Biochemist: The target is a GrpB family protein from Anaerolineaceae: MLVADAAIGIILEELTEVWIEHIGSTAVPGLAGSGIIDLMLISSPDQIEPVQKALDRLGFQQPHPNDPLSSTPLVRVASMPYEGKSYLINLYIVDKDSPRVNQFRTFRDRLRLDPAFRSAYQDLKRSFFARGSLSPSEYTRVKSEFIQRALS

The starting nanobody is: QVQLVESGGGLVQAGGSLRLSCTASGRTSSTNYMAWFRQAPGKERDRVSAIHLVVDWTWYHDSVKGRFTISRDNAKNTVYLQMNSLKPEDTAVYYCAARTGRPSYGQPREYYWGQGTQVTVSS

Folding the sequences together gives this model.
């Protein structure tokens, strides 16, 4: 995806000692989703503070307090316009020793490789749409429970 | 095999304006990132502004925000730096830089460079 690749490249211009991966549903070819690009930035623990300062300078800001992500630690957000559309980016900063590294990778890889899992995840998202709007916290909790069950 | 040619430098009074141009030639189709650097005598070369040529993204060093504007004309393979409200501390040789592709983890950031253009701001 050109926008995800551009965002990774922009970050890597400034930060040479981090690893960045495209994760989430936009990293899965052909999967319908929100269109929000999820990136995982993997850093050593002692570099996390300098990384956050560099990301501020690059335009990756803390989520607005009203954003459901504002309660999630070590996340940054940005917007990148491309061809008349604005692409939202969630950048998750993860300690290289955190179990979240494997959790993000396993979820993405399972969506890529397992059609039944991919269909179950799409059905879950459609059920939220069919029920009308849910509070952001309810959506996040149900999605998290699905992901946790799938990773066990 | 990208060549970069800068122009537009010169001598200007403080508070004045200059517009720098950087025209790229050669194999430019994979050039996605361009930047302006500057180097004052006895100092290191510092990035002043950058532009991504695929997405709509620009960046400015804090010392030039609000005064400098980077822009592009893709039809001419040219990137511009409009410099307004110039100060004596902006005096430097300004270099255009470009990189093809995306940088890799742990690799040095290497650029194609122009020859540089002198900007002198008198008080």
């Amino acid at each position: 995806m050109l926008v995800a690749d551009a965002a990774i490249g922009i970050i890597l211009e400034e930060l040479t000692e981090v690893w960045i991966e495209h994760i989430g549903s936009t990293a899965v070819p052909g999967l319908a989703g929100s269109g929000i690009i999820d990136l995982m930035l993997i850093s050593s623990p002692d570099q996390i503070e300098p990384v956050q300062k560099a990301l501020d300078r690059l335009g990756f800001q803390q989520p607005h307090p009203n954003d459901p992500l504002s309660s999630t630690p070590l996340v940054r957000v940005a917007s990148m316009p491309y061809e008349g559309k604005s692409y939202l980016i969630n950048l998750y900063i993860v300690d290289k020793d955190s179990p979240r590294v494997n959790q993000f990778r396993t979820f993405r890889d399972r969506l890529r490789l397992d059609p039944a899992f991919r269909s179950a995840y799409q059905d879950l998202k459609r059920s939220f749409f069919a029920r009308g709007s849910l509070s952001p916290s309810e959506y996040t909790r149900v999605k998290s429970e699905f992901i946790q069950r799938a990773l066990s | 095999q990208v060549q970069l040619v800068e122009s537009g430098g010169g001598l200007v009074q403080a508070g004045g304006s200059l517009r720098l141009s950087c025209t790229a030639s050669g194999r430019t189709s994979s050039t996605n990132y361009m930047a302006w650097f500057r180097q004052a005598p006895g100092k290191e070369r510092d990035r002043v502004s950058a532009i991504h040529l695929v997405v709509d993204w620009t960046w400015y060093h804090d010392s030039v925000k609000g005064r400098f504007t980077i822009s592009r004309d893709n039809a001419k393979n040219t990137v511009y730096l409009q410099m307004n409200s110039l100060k004596p501390e902006d005096t430097a040789v300004y270099y255009c830089a470009a990189r093809t592709g995306r940088p890799s983890y742990g690799q040095p950031r290497e650029y194609y460079w122009g020859q540089g253009t002198q900007v002198t701001v008198s008080s």

How does it sit?

Structural biologist: Every structure and binding change here comes from computation, not observation. Numbering runs sequentially along each chain, without an antibody scheme. The nanobody lies across the target's helix from V3 to E14. CDR2 also reaches target R57, L58, P81 and Y82, while CDR3 extends to target T16 through W19. Binder Y33, R99 and Y111 converge on target E13, and framework R47 pairs with target E14.

Biochemist: Take the binder substitution P103Y. This CDR3 proline rests against target G9, L12 and E13.

Structural biologist: It is a predicted loss. Tyrosine touches the same residues, but binder W57 and W59 lose their hydrogen bonds to the target backbone. The larger ring may shift how the nanobody sits.

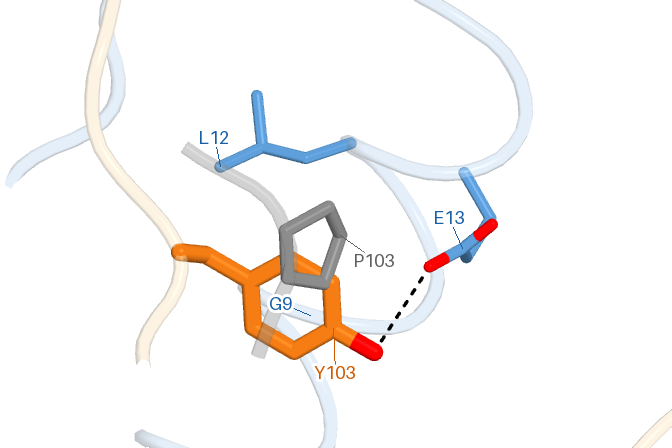
P103Y beside target G9, L12 and E13, with the old side chain gray, the new one orange and the target blue. In every panel, a dashed line is a polar contact in that particular model; the text goes by what most predictions agree on, which may be fewer bonds.

Biochemist: What about Y33D, in CDR1, where tyrosine packs against target E13?

Structural biologist: That mutant is expected to be a much weaker binder, and no reliable pose emerges. Removing the ring and placing an acid near a glutamate could both hurt.

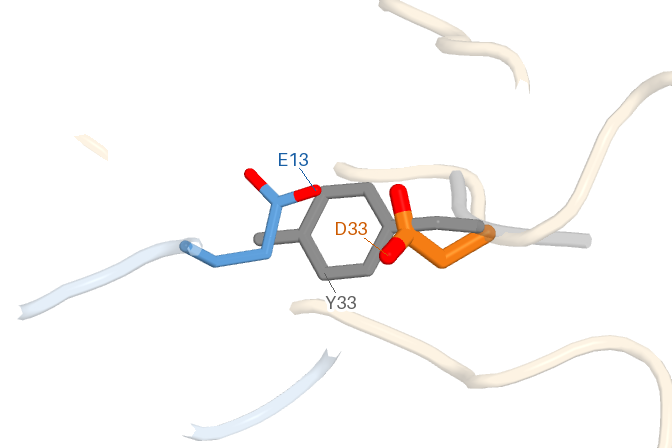
Y33D laid onto the earlier design's pose, near target E13.

Biochemist: And Y33G, leaving no side chain against target E13?

Structural biologist: A large predicted loss, again with an uncertain pose. Glycine adds no charge, so losing the tyrosine seems damaging in itself.

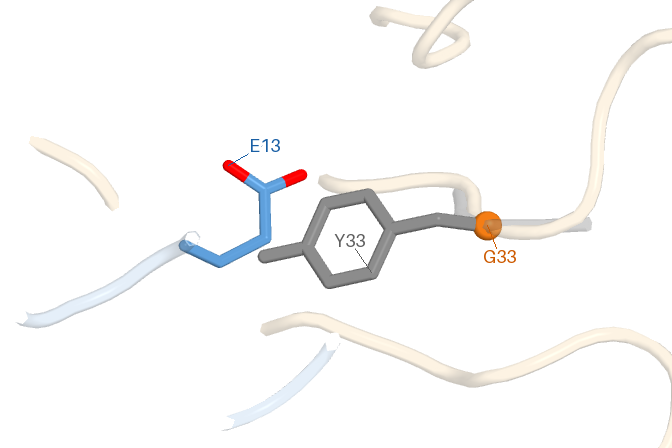
Y33G near target E13.

Biochemist: Y33H offers target E13 a different ring.

Structural biologist: Predicted binding falls sharply, and the mutant cannot be placed with confidence. Tyrosine's size or hydroxyl may be needed, beyond simply having a ring.

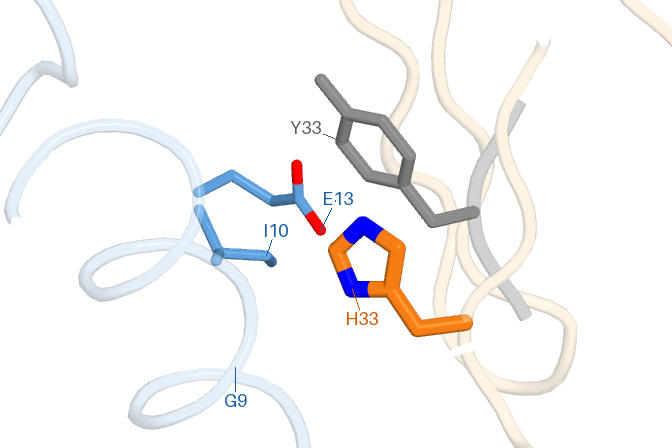
Y33H with target G9, I10 and E13.

Biochemist: How does P103V fare, replacing the proline against target G9, L12 and E13?

Structural biologist: It is expected to be a weaker binder. Valine keeps G9 and L12 but lets go of E13. With both small and large replacements losing, proline's constraint on the loop probably matters.

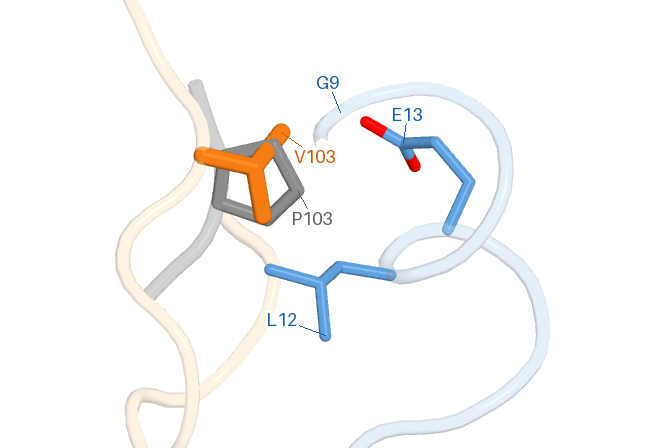
P103V beside target G9, L12 and E13.

Biochemist: Y111H changes a CDR3 tyrosine that hydrogen-bonds to target E13.

Structural biologist: The result is a predicted loss. Histidine retains that bond, while binder W57 loses its bond to the backbone of target L58. Perhaps the shorter side chain reaches E13 at some cost to the fit elsewhere.

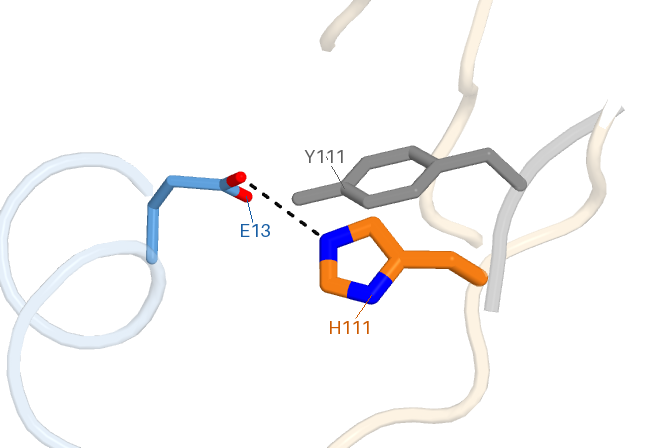
Y111H next to target E13.

Biochemist: In CDR2, H52 lies against target A6 and I10. What does H52M do?

Structural biologist: It gives a large predicted loss. Methionine touches both residues, and binder V54 and V55 even add contacts with target L2 and M80, respectively. The contacts don't explain the drop.

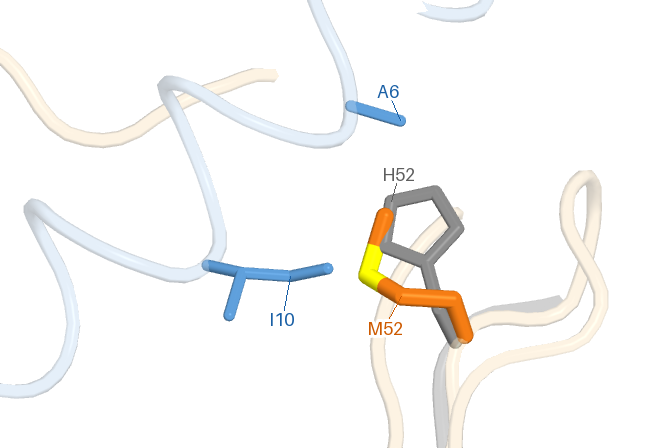
H52M against target A6 and I10.

Biochemist: What of D56E? This CDR2 aspartate packs against target P81, and their backbones share a hydrogen bond.

Structural biologist: That is a predicted gain, and the mutant becomes the running best. Glutamate keeps both interactions, while binder V55 loses touch with target Y82. No new contact accounts for the improvement.

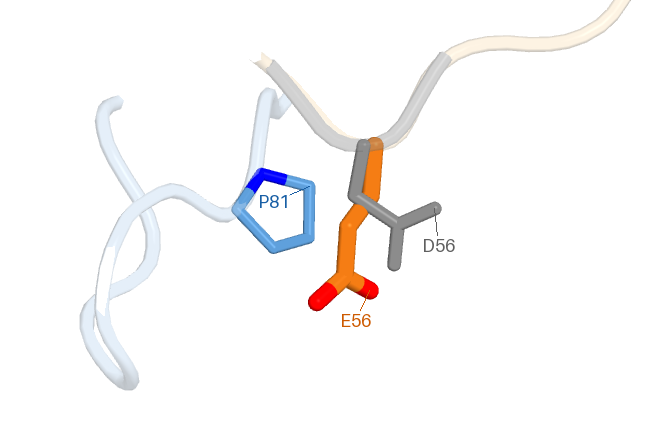
D56E beside target P81.

Biochemist: With E56 in place, consider R109Y. The CDR3 arginine bonds to the backbone of target L12 and lies against E13 and T16.

Structural biologist: This mutant is expected to be a far weaker binder. Tyrosine bonds to the backbone of target G9 instead and packs against G9, L12 and E13, while binder R102 loses its salt bridge to target D5. A stiff, neutral ring seems a poor stand-in for arginine along this acidic helix.

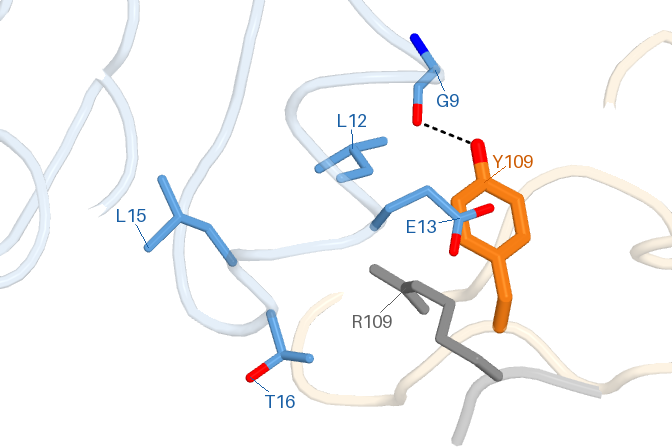
R109Y with target G9, L12, E13, L15 and T16.

Biochemist: Y105H alters the CDR3 ring lying on target E17, V18 and W19.

Structural biologist: Predicted binding is about the same, so the running best keeps tyrosine. Histidine packs against target L12 and W19 and bonds to the backbone of I20, while binder R109 loses its bond to L12. The new contacts may offset those given up.

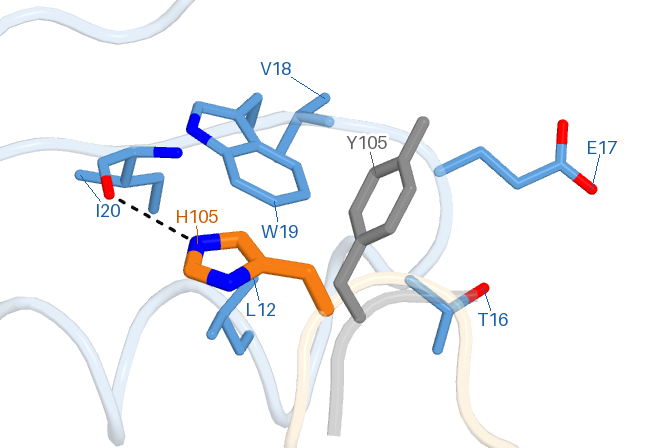
Y105H among target L12, T16, E17, V18, W19 and I20.

Biochemist: And R99H, at the CDR3 arginine that forms a salt bridge with target E13?

Structural biologist: The predicted loss is large. Histidine still touches E13 and hydrogen-bonds to it, but the salt bridge goes, as does binder R109's bond to target L12. A mostly neutral histidine probably cannot replace the positive charge.

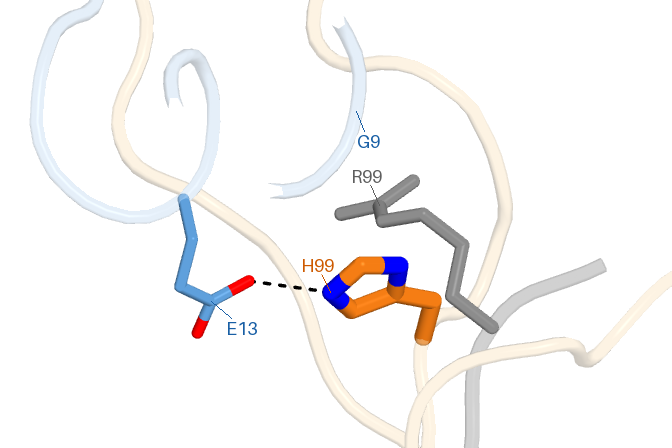
R99H near target G9 and E13.

Biochemist: E56G removes the side chain resting on target P81, where the backbones are also bonded.

Structural biologist: There is essentially no predicted change, and E56 stays. The packing disappears but the backbone bond survives. Since glycine does as well as glutamate, the earlier gain may have come from removing aspartate.

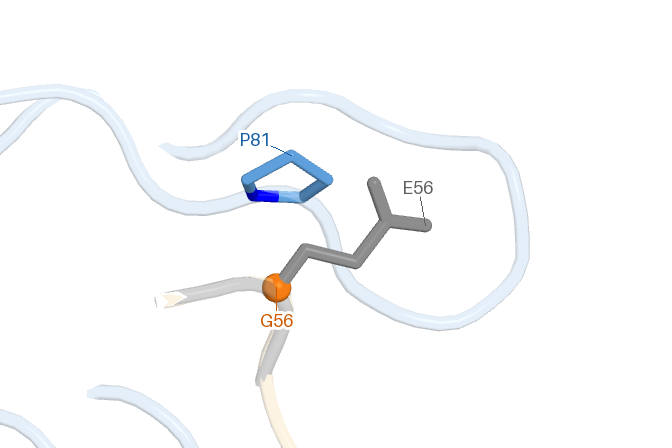
E56G beside target P81.

Biochemist: R109K keeps the charge of the arginine that bonds to target L12 and touches E13 and T16.

Structural biologist: It is expected to be a weaker binder. Lysine keeps the packing but bonds to the backbone of E13 instead, and binder R102 loses its contacts with target D5 and I8. Lysine costs less than tyrosine did, suggesting that charge helps and arginine's branched tip adds something more.

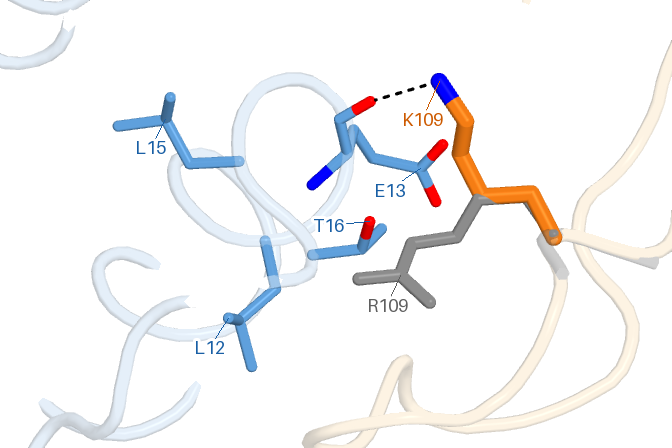
R109K with target L12, E13, L15 and T16.

Biochemist: What happens with G106S? That CDR3 glycine shares a backbone hydrogen bond with target T16.

Structural biologist: Predicted binding hardly moves, and glycine is retained. Serine makes no lasting target contact, and binder R109 loses its hold on target L12 and T16. However, binder P108 now touches T16, and binder R47 bonds to the backbone of target E13, which may compensate.

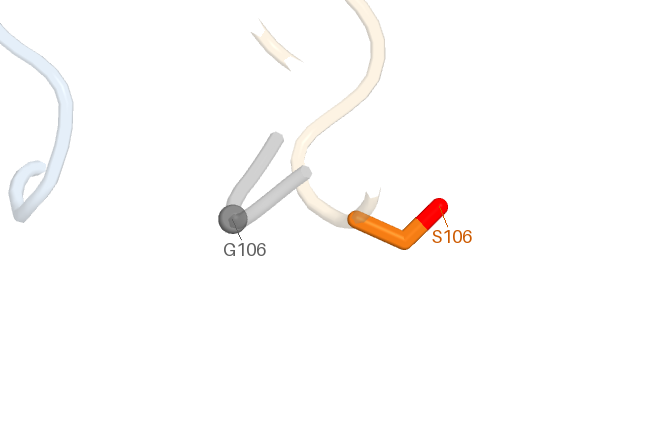
G106S with the old binder laid onto the new pose, and no target residue close enough to draw.

Biochemist: In CDR2, W59 hydrogen-bonds to the backbone of target R57. How about W59L?

Structural biologist: This mutant is expected to be a stronger binder and takes over as the running best. Leucine only grazes target R57 and L58. Binder Y111 gains packing against target E13, while binder P103 loses it. Shedding the bulky ring may let the nanobody settle better, though the contacts don't establish that.

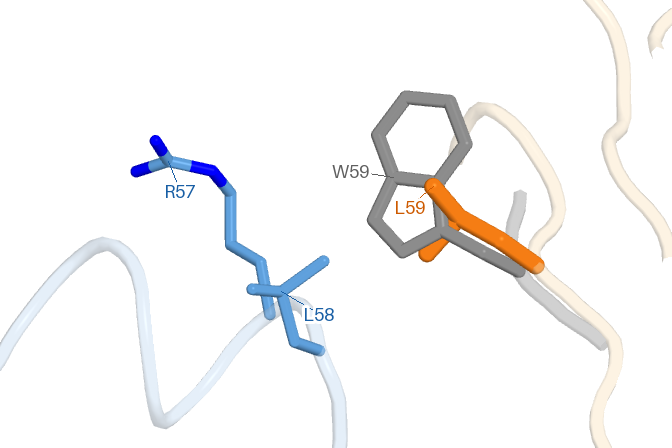
W59L near target R57 and L58.

Biochemist: With E56 and L59 present, take Y111N. The tyrosine now both packs against target E13 and hydrogen-bonds to it.

Structural biologist: It brings a large predicted loss. Asparagine has no stable target contact. Binder R109 gains a salt bridge to target E13, but binder Y105 leaves target E17 and V18, and binder G106 loses its bond to T16. Together with the histidine result, this suggests the position needs tyrosine's reach to support CDR3.

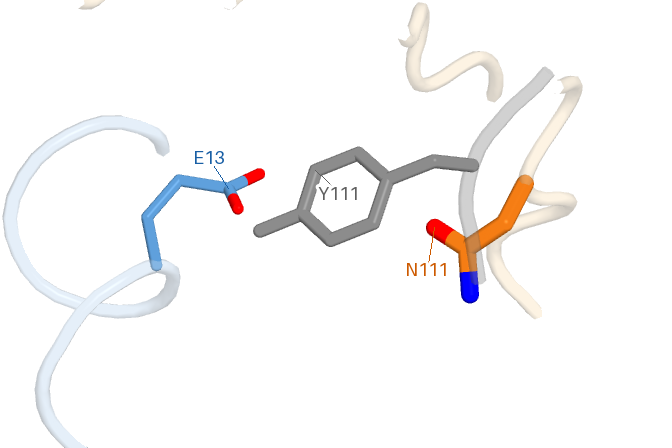
Y111N near target E13.

Biochemist: Which design comes out best overall?

Structural biologist: D56E+W59L, a predicted gain over the start, with a moderately confident interface. Its sequence is: QVQLVESGGGLVQAGGSLRLSCTASGRTSSTNYMAWFRQAPGKERDRVSAIHLVVEWTLYHDSVKGRFTISRDNAKNTVYLQMNSLKPEDTAVYYCAARTGRPSYGQPREYYWGQGTQVTVSS

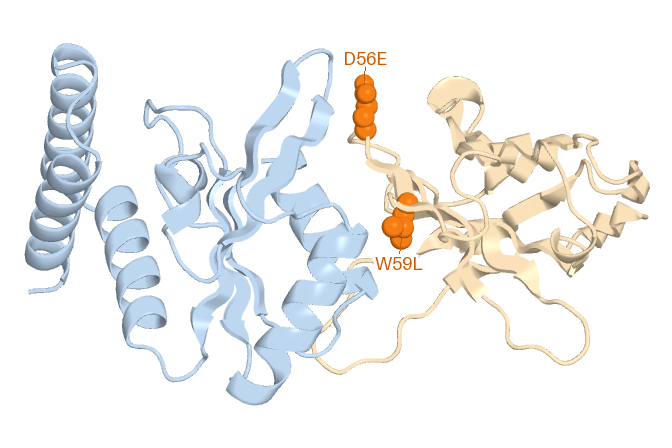
The final complex, with the target pale blue, the binder pale orange and the side chains at D56E and W59L as orange spheres.

Biochemist: So what does this target want from a binder?

Structural biologist: The predictions favor building around target E13, with binder Y33 packing against it, R99 supplying positive charge and Y111 reaching it with a hydrogen bond. Along the same helix, they favor histidine at binder position 52, proline at 103 and arginine at 109. Binder R47 and W57 also stay in contact with the target, but their importance is untested.

The edges look more forgiving. Binder position 56 takes glutamate or glycine in preference to aspartate, 59 prefers leucine to tryptophan, 105 accepts histidine and 106 accepts serine. The predictions argue against shrinking the side chains around target E13 or neutralizing binder R99 and R109. They also caution against judging by contacts alone, since a substitution can keep its neighbors and still weaken modelled binding.